Engineer: One tyrosine stands out on this target: it sits on a surface helix, and four binder residues touch it in the starting model. The target is an HNH nuclease domain-containing protein from Bacillota, and the binder is a nanobody. Here are both starting sequences.

Target: MPRKSKNKFNIHGDIISIMREGWEQMAFATYREDYYEELSTHTWTLSNGYPTNATLGGGLHRYMMAKWYGDDVLRDLTEKGYVVDHMNNDHMDCRISNLEFLKHNRNVAKRTVFG

Starting binder: QVQLVESGGGLVQAGGSLRLSCAASGRTDLRIDMGWFRQAQGKEREFVATIDGDDGNKYYTNSVKGRFTISRDDATNTVYLQMNSLKPEDTAIYYCAAVYASVDIDYDDPNDYLYWGQGTQVTVSS

Predicted structure:
């Protein structure tokens, strides 16, 4: 039996907003009917600034990419040295439009807007 | 999750033209980079051309610039390679390759592409 989540969830178009008492900002994800019940019946906590649930495999960003592209794609790219990167560098923003697969070396060398 | 089928290969005399097609099916709701690689007998697979799934920018290896043109029909999820002024050294099996646009790749690295067609033979006689 799923437990009631300690987060508050709202849907605004195709955006899920996720909040929890004590957070300084909301997290965001992309709505899709096939996984929303699973996502919204688990509690997401912050671990090193990342929304995380151990039962669902760790970071919300990785959960989203697994649901969007498939578990096999996430696994295969991880084995090739890719990480899931937040394009705007906001780890709370896990909308699909803000996520990419990025080779680890490029992620480490990723620059700020200006140098 | 993405299937690619090439067509249009064949035998042609030097100076001739061929048009290759690659039809994508499956997860075509997702934006994809699509491109062409080729492999001549006894050589490694080499990059020919790619069209970016996000911005439509086109990239070519130097030996085909000005002779080959890549294009895409989004309505049919089909990529084309128009090959003009063909030379015997263009003889190879031509492979269509694809990867999701959300994956940051080196366009000329075959290891960065997830999906591959079966290949179509292009033979250019002198």
């Amino acid at each position: 039996m799923p437990r009631k989540s300690k987060n508050k969830f709202n849907i605004h178009g195709d955006i899920i907003s996720i909040m929890r008492e004590g957070w300084e900002q909301m997290a965001f994800a992309t709505y899709r009917e096939d996984y929303y019940e699973e996502l919204s019946t688990h509690t997401w906590t912050l671990s090193n600034g990342y929304p995380t649930n151990a039962t669902l495999g760790g970071g919300l960003h990785r959960y989203m990419m697994a649901k969007w592209y498939g578990d096999d794609v996430l696994r295969d790219l991880t084995e090739k040295g890719y990480v899931v990167d937040h394009m705007n560098n906001d780890h709370m923003d896990c909308r699909i439009s803000n996520l990419e697969f990025l080779k680890h070396n490029r992620n480490v060398a990723k620059r700020t807007v200006f140098g | 999750q993405v299937q690619l089928v090439e067509s249009g290969g064949g035998l042609v005399q030097a100076g001739g033209s061929l048009r290759l097609s690659c039809a994508a099916s499956g997860r075509t709701d997702l934006r994809i980079d699509m491109g062409w690689f080729r492999q001549a007998q006894g050589k490694e697979r080499e990059f020919v051309a790619t069209i970016d799934g996000d911005d439509g920018n086109k990239y070519y290896t130097n030996s085909v610039k000005g002779r080959f043109t890549i294009s895409r029909d989004d309505a049919t999820n089909t990529v084309y390679l128009q090959m003009n002024s063909l030379k015997p050294e263009d003889t190879a099996i031509y492979y269509c390759a694809a990867v999701y646009a959300s994956v940051d790749i080196d366009y000329d690295d075959p290891n960065d592409y997830l999906y591959w067609g079966q290949g179509t033979q292009v033979t250019v006689s002198s």

What holds them together in the model?

Analyst: That tyrosine is target Tyr69. Binder Gln1, Leu30, Tyr100 and Ser102 all meet it. The binder's third loop (CDR3) then runs along a target strand, where Val103 sits among target Leu77, Tyr82 and Phe101. Farther on, binder Asp104, Asp106 and Asp112 face the positive charges of target Lys103 and Arg106. Numbers simply count along each chain, not by an antibody scheme. Structures and outcomes alike are a model's predictions, and no experiment has tested them.

Engineer: Start in CDR3. Is the target predicted to be bound less tightly after alanine in place of Ser102?

Analyst: No, more tightly, by prediction, so this variant becomes the template. Ser102 hydrogen-bonds to target Tyr69 and pairs backbone to backbone with target Phe101. Ala102 keeps the pairing but swaps the hydrogen bond for packing against Tyr69. A small nonpolar group probably suits that aromatic ring better than a hydroxyl does.

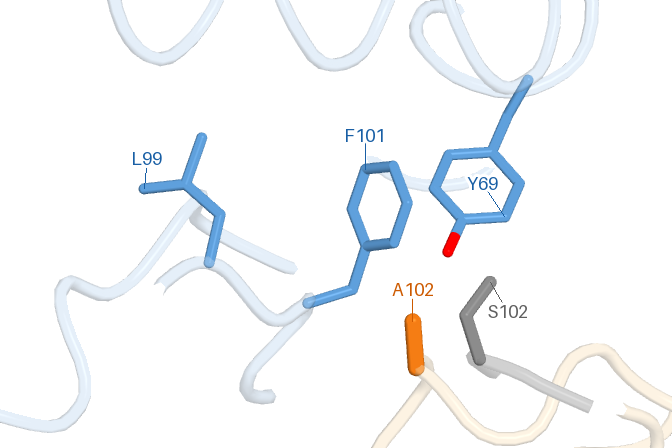
Alanine in place of Ser102, near target Tyr69, Leu99 and Phe101; old side chain gray, new one orange, target residues blue. The close-ups each come from a single predicted structure, whose polar contacts are dashed; the text follows the consensus of the predictions, so the two can differ.

Engineer: Do aspartate in place of Ile105 and alanine in place of Tyr115, both in CDR3, hurt or help binding?

Analyst: They hurt, and the predicted loss is large; the template stays. Ile105 only grazes target Tyr82 and Arg106, and Asp105 does the same. Tyr115 lightly touches target Val73, a contact Ala115 gives up. Elsewhere, binder Arg27 loses its hydrogen bond to the backbone of target Trp68, and the backbone of Asp104 loses its bond to Tyr82. Trimming a large aromatic side chain may contribute, but the two substitutions can't be separated.

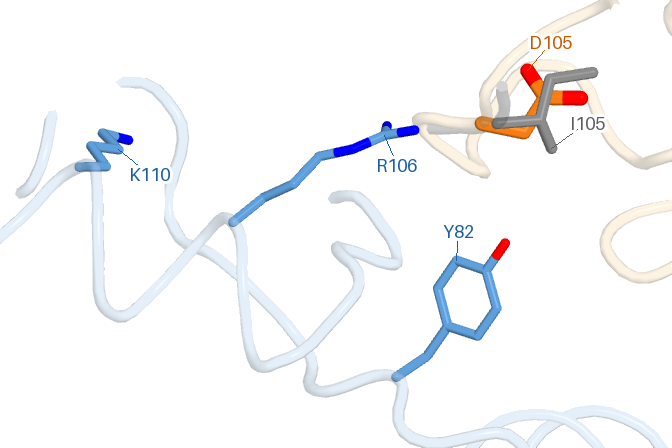
Aspartate in place of Ile105, with target Tyr82, Arg106 and Lys110.

Engineer: Does putting lysine in place of Val103 and histidine in place of Asp106 damage binding to the target?

Analyst: It does; predicted binding suffers badly, and the template is unchanged. Val103 packs against target Leu77, Tyr82 and Phe101, while Asp106 sits near target Arg106. The model finds no reliable placement for the variant, so its new contacts can't be read. A likely reason is that lysine brings a charge into mostly nonpolar surroundings, though histidine also removes a negative charge near an arginine.

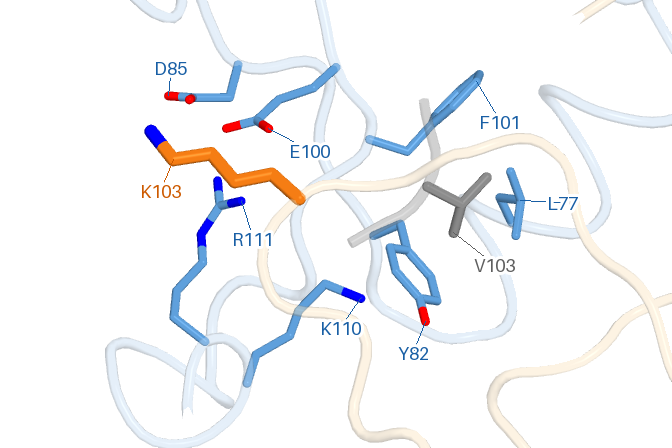
Lysine in place of Val103, laid onto the earlier design's pose, with target Leu77, Tyr82, Phe101 and neighbours.

Engineer: Are valine in place of Leu30, in the first loop (CDR1), and tryptophan in place of Val103 favourable for binding the target?

Analyst: No, unfavourable, with a large predicted loss; the template holds. Leu30 packs on target Tyr69, and Val103 on Leu77, Tyr82 and Phe101. The variant's pose is too uncertain to show what replaces those contacts. Tryptophan is probably too bulky for the valine's place, but the shorter side chain at 30 may share the blame.

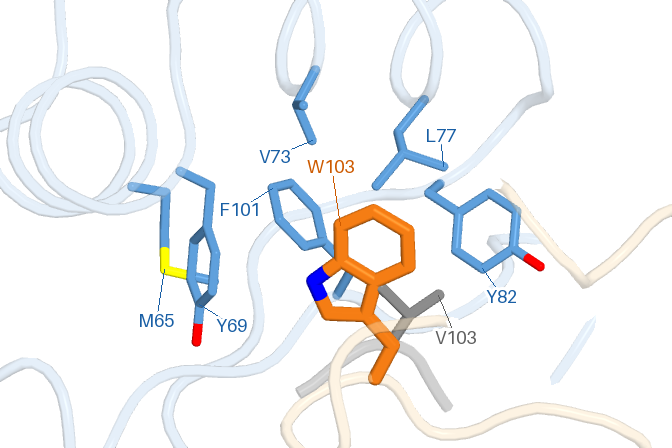
Tryptophan in place of Val103, with target Tyr69, Leu77, Tyr82, Phe101 and neighbours.

Engineer: Does the model expect the target to be bound less tightly after asparagine in place of Asp104 and phenylalanine in place of Ile105?

Analyst: Yes, far less tightly, the model predicts, and the template remains. Asp104 packs on target Leu102, and its backbone bonds to Tyr82, Phe101 and Arg106, though its negative charge lies close to target Glu100. Ile105 only skims Tyr82 and Arg106. With no dependable pose for the variant, the contacts don't explain the loss, nor say which substitution causes it.

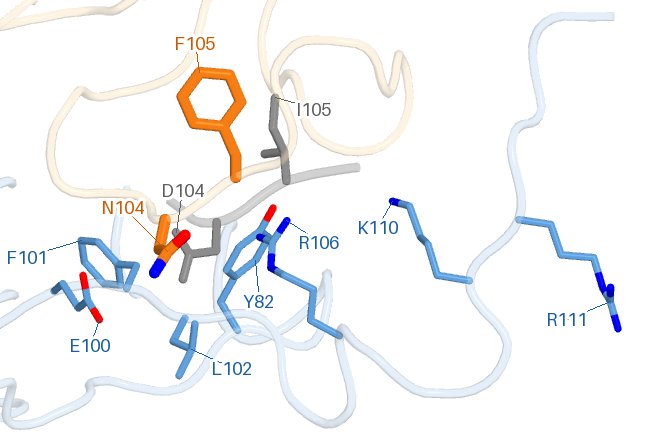
Asparagine in place of Asp104 and phenylalanine in place of Ile105, with target Tyr82, Glu100, Leu102, Arg106 and neighbours.

Engineer: Does glutamate in place of Asp106 hurt or help the binder?

Analyst: Neither; predicted binding is about the same, so the template is kept. Asp106 lies near target Arg106 without a firm contact in this model, whereas Glu106 forms a salt bridge with it. Both side chains are acidic, which probably matters more here than their difference in length.

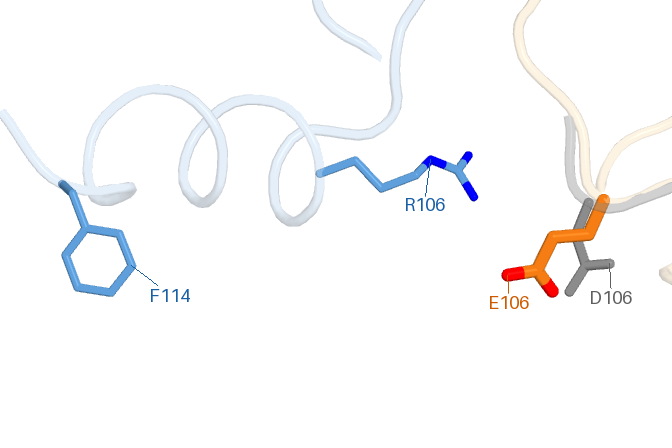
Glutamate in place of Asp106, with target Arg106 and Phe114.

Engineer: Do tryptophan in place of Ala102 and valine in place of Asp108 damage binding?

Analyst: They do; predicted binding falls sharply, and the template stands. Trp102 still packs on target Tyr69 but loses the backbone pairing with Phe101. Binder Gln1 and Tyr100 let go of Tyr69 too, while binder Leu114 gains packing on target Lys80. Position 108 has no steady target contact before or after. The bulk of tryptophan probably crowds a spot that suits a small residue.

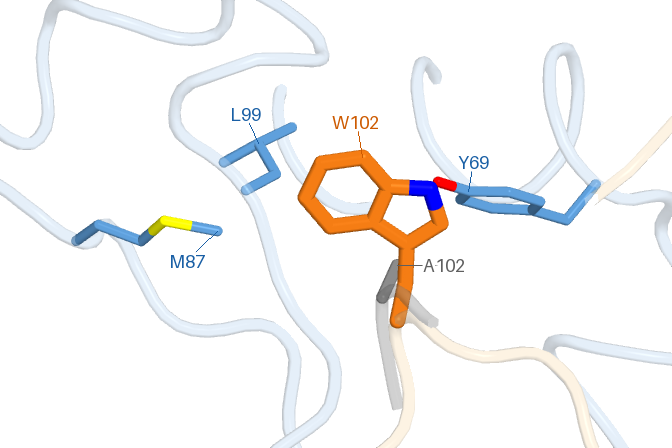
Tryptophan in place of Ala102, with target Tyr69, Met87 and Leu99.

Engineer: Are valine in place of Leu30 and proline in place of Val103 a favourable pair?

Analyst: No, unfavourable, again by a wide predicted margin, and the template doesn't change. The contacts at stake are Leu30 on target Tyr69 and Val103 on Leu77, Tyr82 and Phe101. Neither can be traced in the variant, whose pose is unreliable. Proline is rigid and may not suit this stretch of loop, but valine at 30 is changed alongside it.

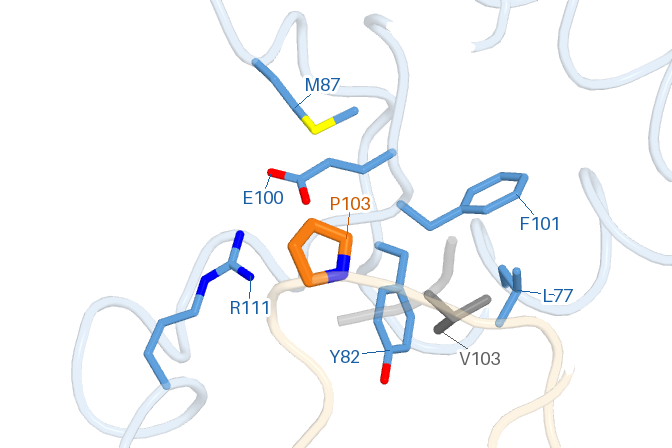
Proline in place of Val103, laid onto the earlier design's pose, with target Leu77, Tyr82, Phe101 and neighbours.

Engineer: Is the target predicted to be bound less tightly after arginine in place of Asp52, in the second loop (CDR2), and aspartate in place of Asn111, in CDR3?

Analyst: No, more tightly, according to the model, and this variant becomes the new template. Yet position 52 has no steady target contact with either residue, and position 111 keeps the same backbone hydrogen bond to target Lys80. The listed contacts therefore don't explain the gain, and it can't be credited to either substitution alone.

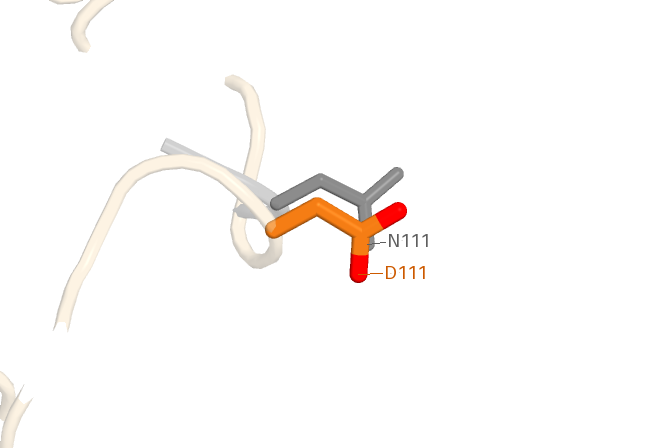
Aspartate in place of Asn111; no target residue lies close enough to be drawn.

Engineer: On this template, does glutamate in place of Asp106 hurt or help?

Analyst: Neither; the prediction is again roughly level, and the template stays. Asp106 now has a salt bridge with target Arg106. Glu106 keeps it and adds some packing on the same arginine, while binder Asp112 gains a hydrogen bond to target Tyr82. The likely reading is that either acid satisfies Arg106, and the extra contacts bring no clear benefit.

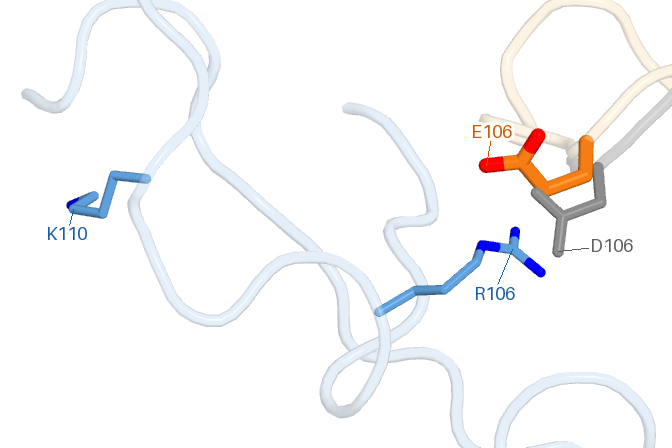
Glutamate in place of Asp106 on the newer template, with target Arg106 and Lys110.

Engineer: Do tyrosine in place of Asn57, in CDR2, and isoleucine in place of Val103 damage binding?

Analyst: They do; binding is predicted to be worse, though not drastically so, and the template is retained. Ile103 packs on the same target Leu77, Tyr82 and Phe101 as Val103 does, and position 57 has no steady target contact either way. The contacts leave this result unexplained.

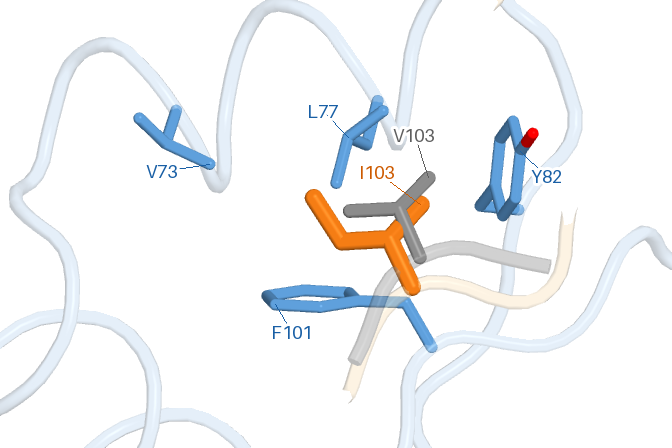
Isoleucine in place of Val103, with target Val73, Leu77, Tyr82 and Phe101.

Engineer: Are histidine in place of Ala102 and threonine in place of Asp104 favourable for binding?

Analyst: No, unfavourable, and strongly so by prediction; the template remains. His102 still packs on target Tyr69 but loses the backbone pairing with Phe101. Thr104 hydrogen-bonds to target Glu100 and keeps most of the old contacts, but not the backbone bond to Tyr82. The whole pose shifts, and binder Tyr100 comes off Tyr69. Histidine's size at 102 may be part of the problem, but threonine changes too.

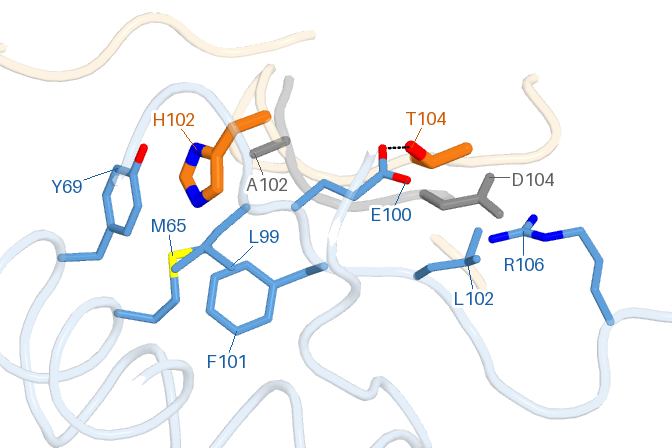
Threonine in place of Asp104 and histidine in place of Ala102, with target Tyr69, Glu100, Phe101, Arg106 and neighbours.

Engineer: By prediction, is the target bound less tightly after threonine in place of Asp106 and tyrosine in place of Asp112?

Analyst: Yes, much less tightly, the model expects, so the template is unchanged. Asp106 forms a salt bridge with target Arg106, and Asp112 forms one with target Lys103. The variant settles into no trustworthy pose. Removing two negative charges that face two positive ones is the likely cause, although the share of each is unknown.

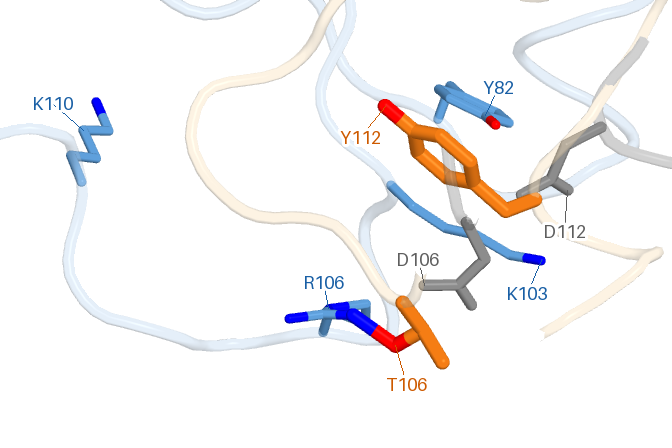
Tyrosine in place of Asp112 and threonine in place of Asp106, with target Tyr82, Lys103, Arg106 and Lys110.

Engineer: Do tyrosine in place of Leu30 and leucine in place of Arg52 hurt or help?

Analyst: They hurt, with a large predicted drop, and the template stays. Tyr30 actually gains contacts: it packs on target Trp68 as well as Tyr69 and hydrogen-bonds to the backbone of Trp68. Position 52 still has no steady target contact. The contacts point the other way from the outcome, so the cause stays open.

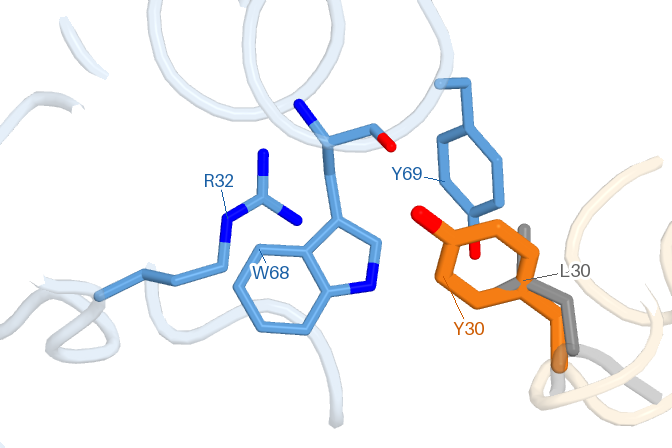
Tyrosine in place of Leu30, with target Arg32, Trp68 and Tyr69.

Engineer: Do methionine in place of Arg27, in CDR1, and phenylalanine in place of Tyr107, in CDR3, damage binding?

Analyst: They do; predicted binding is plainly worse, and the template is kept. Arg27 hydrogen-bonds to the backbone of target Trp68, despite lying close to the like charge of target Arg32. Met27 has no steady contact, and position 107 has none before or after. Methionine's side chain can't replace arginine's hydrogen bond, which probably counts, though Phe107 came along with it.

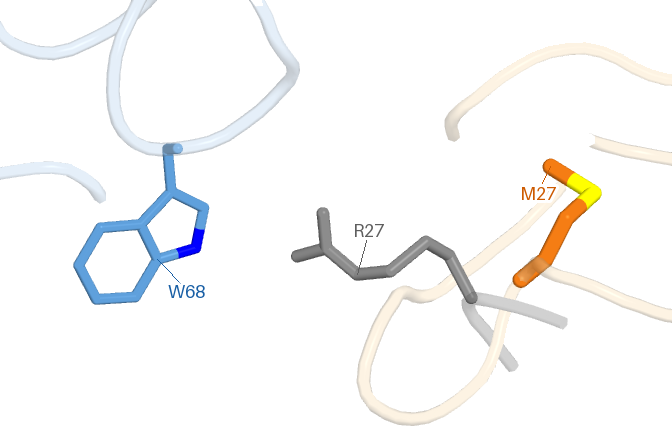
Methionine in place of Arg27, with target Trp68.

Engineer: Are proline in place of Val103 and tryptophan in place of Asp112 favourable?

Analyst: No, unfavourable, with a severe predicted loss; the template carries on. At stake are Val103's packing on target Leu77, Tyr82 and Phe101, and Asp112's salt bridge with target Lys103. The model can't place the variant with confidence. Tryptophan has no charge to offer the lysine, which may matter, but proline is an equally plausible culprit.

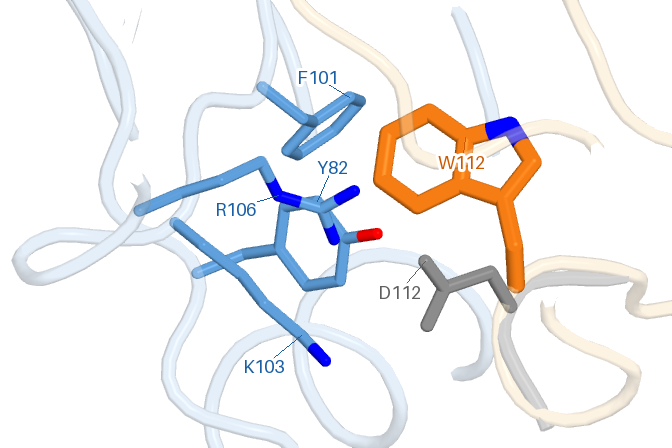
Tryptophan in place of Asp112, laid onto the earlier design's pose, with target Tyr82, Phe101, Lys103 and Arg106.

Engineer: Does the model predict that the target is bound less tightly after asparagine in place of Val103 and phenylalanine in place of Tyr115?

Analyst: Yes, far less tightly, by prediction, and the template is untouched. Val103 has its usual three nonpolar and aromatic neighbours, and Tyr115 brushes target Val73. No clear pose emerges for the variant. Asparagine is polar and probably a poor match for Val103's surroundings, though the change at 115 can't be ruled out.

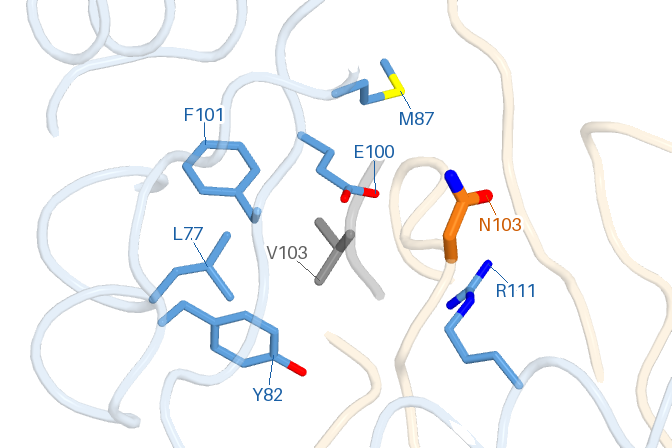
Asparagine in place of Val103, laid onto the earlier design's pose, with target Leu77, Tyr82, Phe101 and neighbours.

Engineer: Do valine in place of Asp104 and proline in place of Tyr107 hurt or help?

Analyst: They help, the model predicts, and this variant becomes the template. Val104 packs on target Glu100 and Leu102 and keeps its backbone bonds to Phe101 and Arg106, losing only the one to Tyr82. Binder Asp112 gains a hydrogen bond to Tyr82, and Leu114 packs on Lys80. Valine probably suits Leu102 better than a charged side chain does, but Pro107, which has no steady target contact, may also contribute.

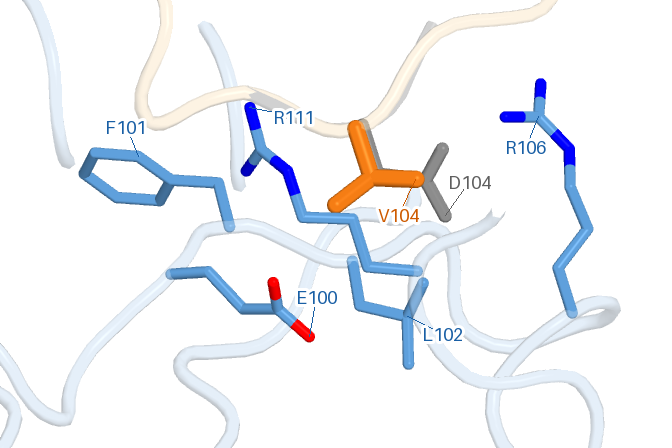
Valine in place of Asp104, with target Glu100, Phe101, Leu102, Arg106 and Arg111.

Engineer: Which design is the overall best, and how does it compare with the start?

Analyst: It is this latest template, predicted to bind far better than the starting design. It carries Ala102, Arg52, Asp111, Val104 and Pro107.

Best design: QVQLVESGGGLVQAGGSLRLSCAASGRTDLRIDMGWFRQAQGKEREFVATIRGDDGNKYYTNSVKGRFTISRDDATNTVYLQMNSLKPEDTAIYYCAAVYAAVVIDPDDPDDYLYWGQGTQVTVSS

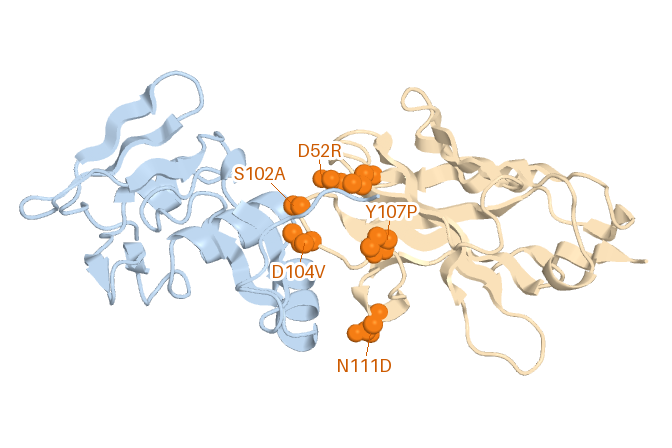
The whole final complex, target pale blue and binder pale orange, with side chains that differ from the start as orange spheres.

Engineer: So what does this target want from a binder?

Analyst: The predictions favor a nonpolar centre flanked by acids. At 102, beside Tyr69, they favor a small residue: alanine beats serine on its own, while tryptophan and histidine appear only in losing pairs. At 103, among Leu77, Tyr82 and Phe101, they favor keeping valine. Lysine, tryptophan, proline, asparagine and, less severely, isoleucine all sit in losing pairs. At 104, valine beside Leu102 looks better than aspartate, with the doubt that Pro107 came too.

Opposite Lys103 and Arg106, the predictions favor acids at 106 and 112. Aspartate and glutamate are interchangeable at 106, while uncharged tyrosine or tryptophan at 112 comes only with losses. In CDR1, they favor keeping Leu30 on Tyr69 and Arg27 on the backbone of Trp68, since every pair that changes either one does worse. Tyr100 and Leu114 also pack on the target, but neither was varied.

What to avoid, on these predictions, is bulk at 102, charge or polarity at 103, and loss of the acids near Lys103 and Arg106. More contacts alone are no guarantee, as Tyr30 shows, and most of these lessons rest on paired substitutions, so single changes would be the way to sharpen them.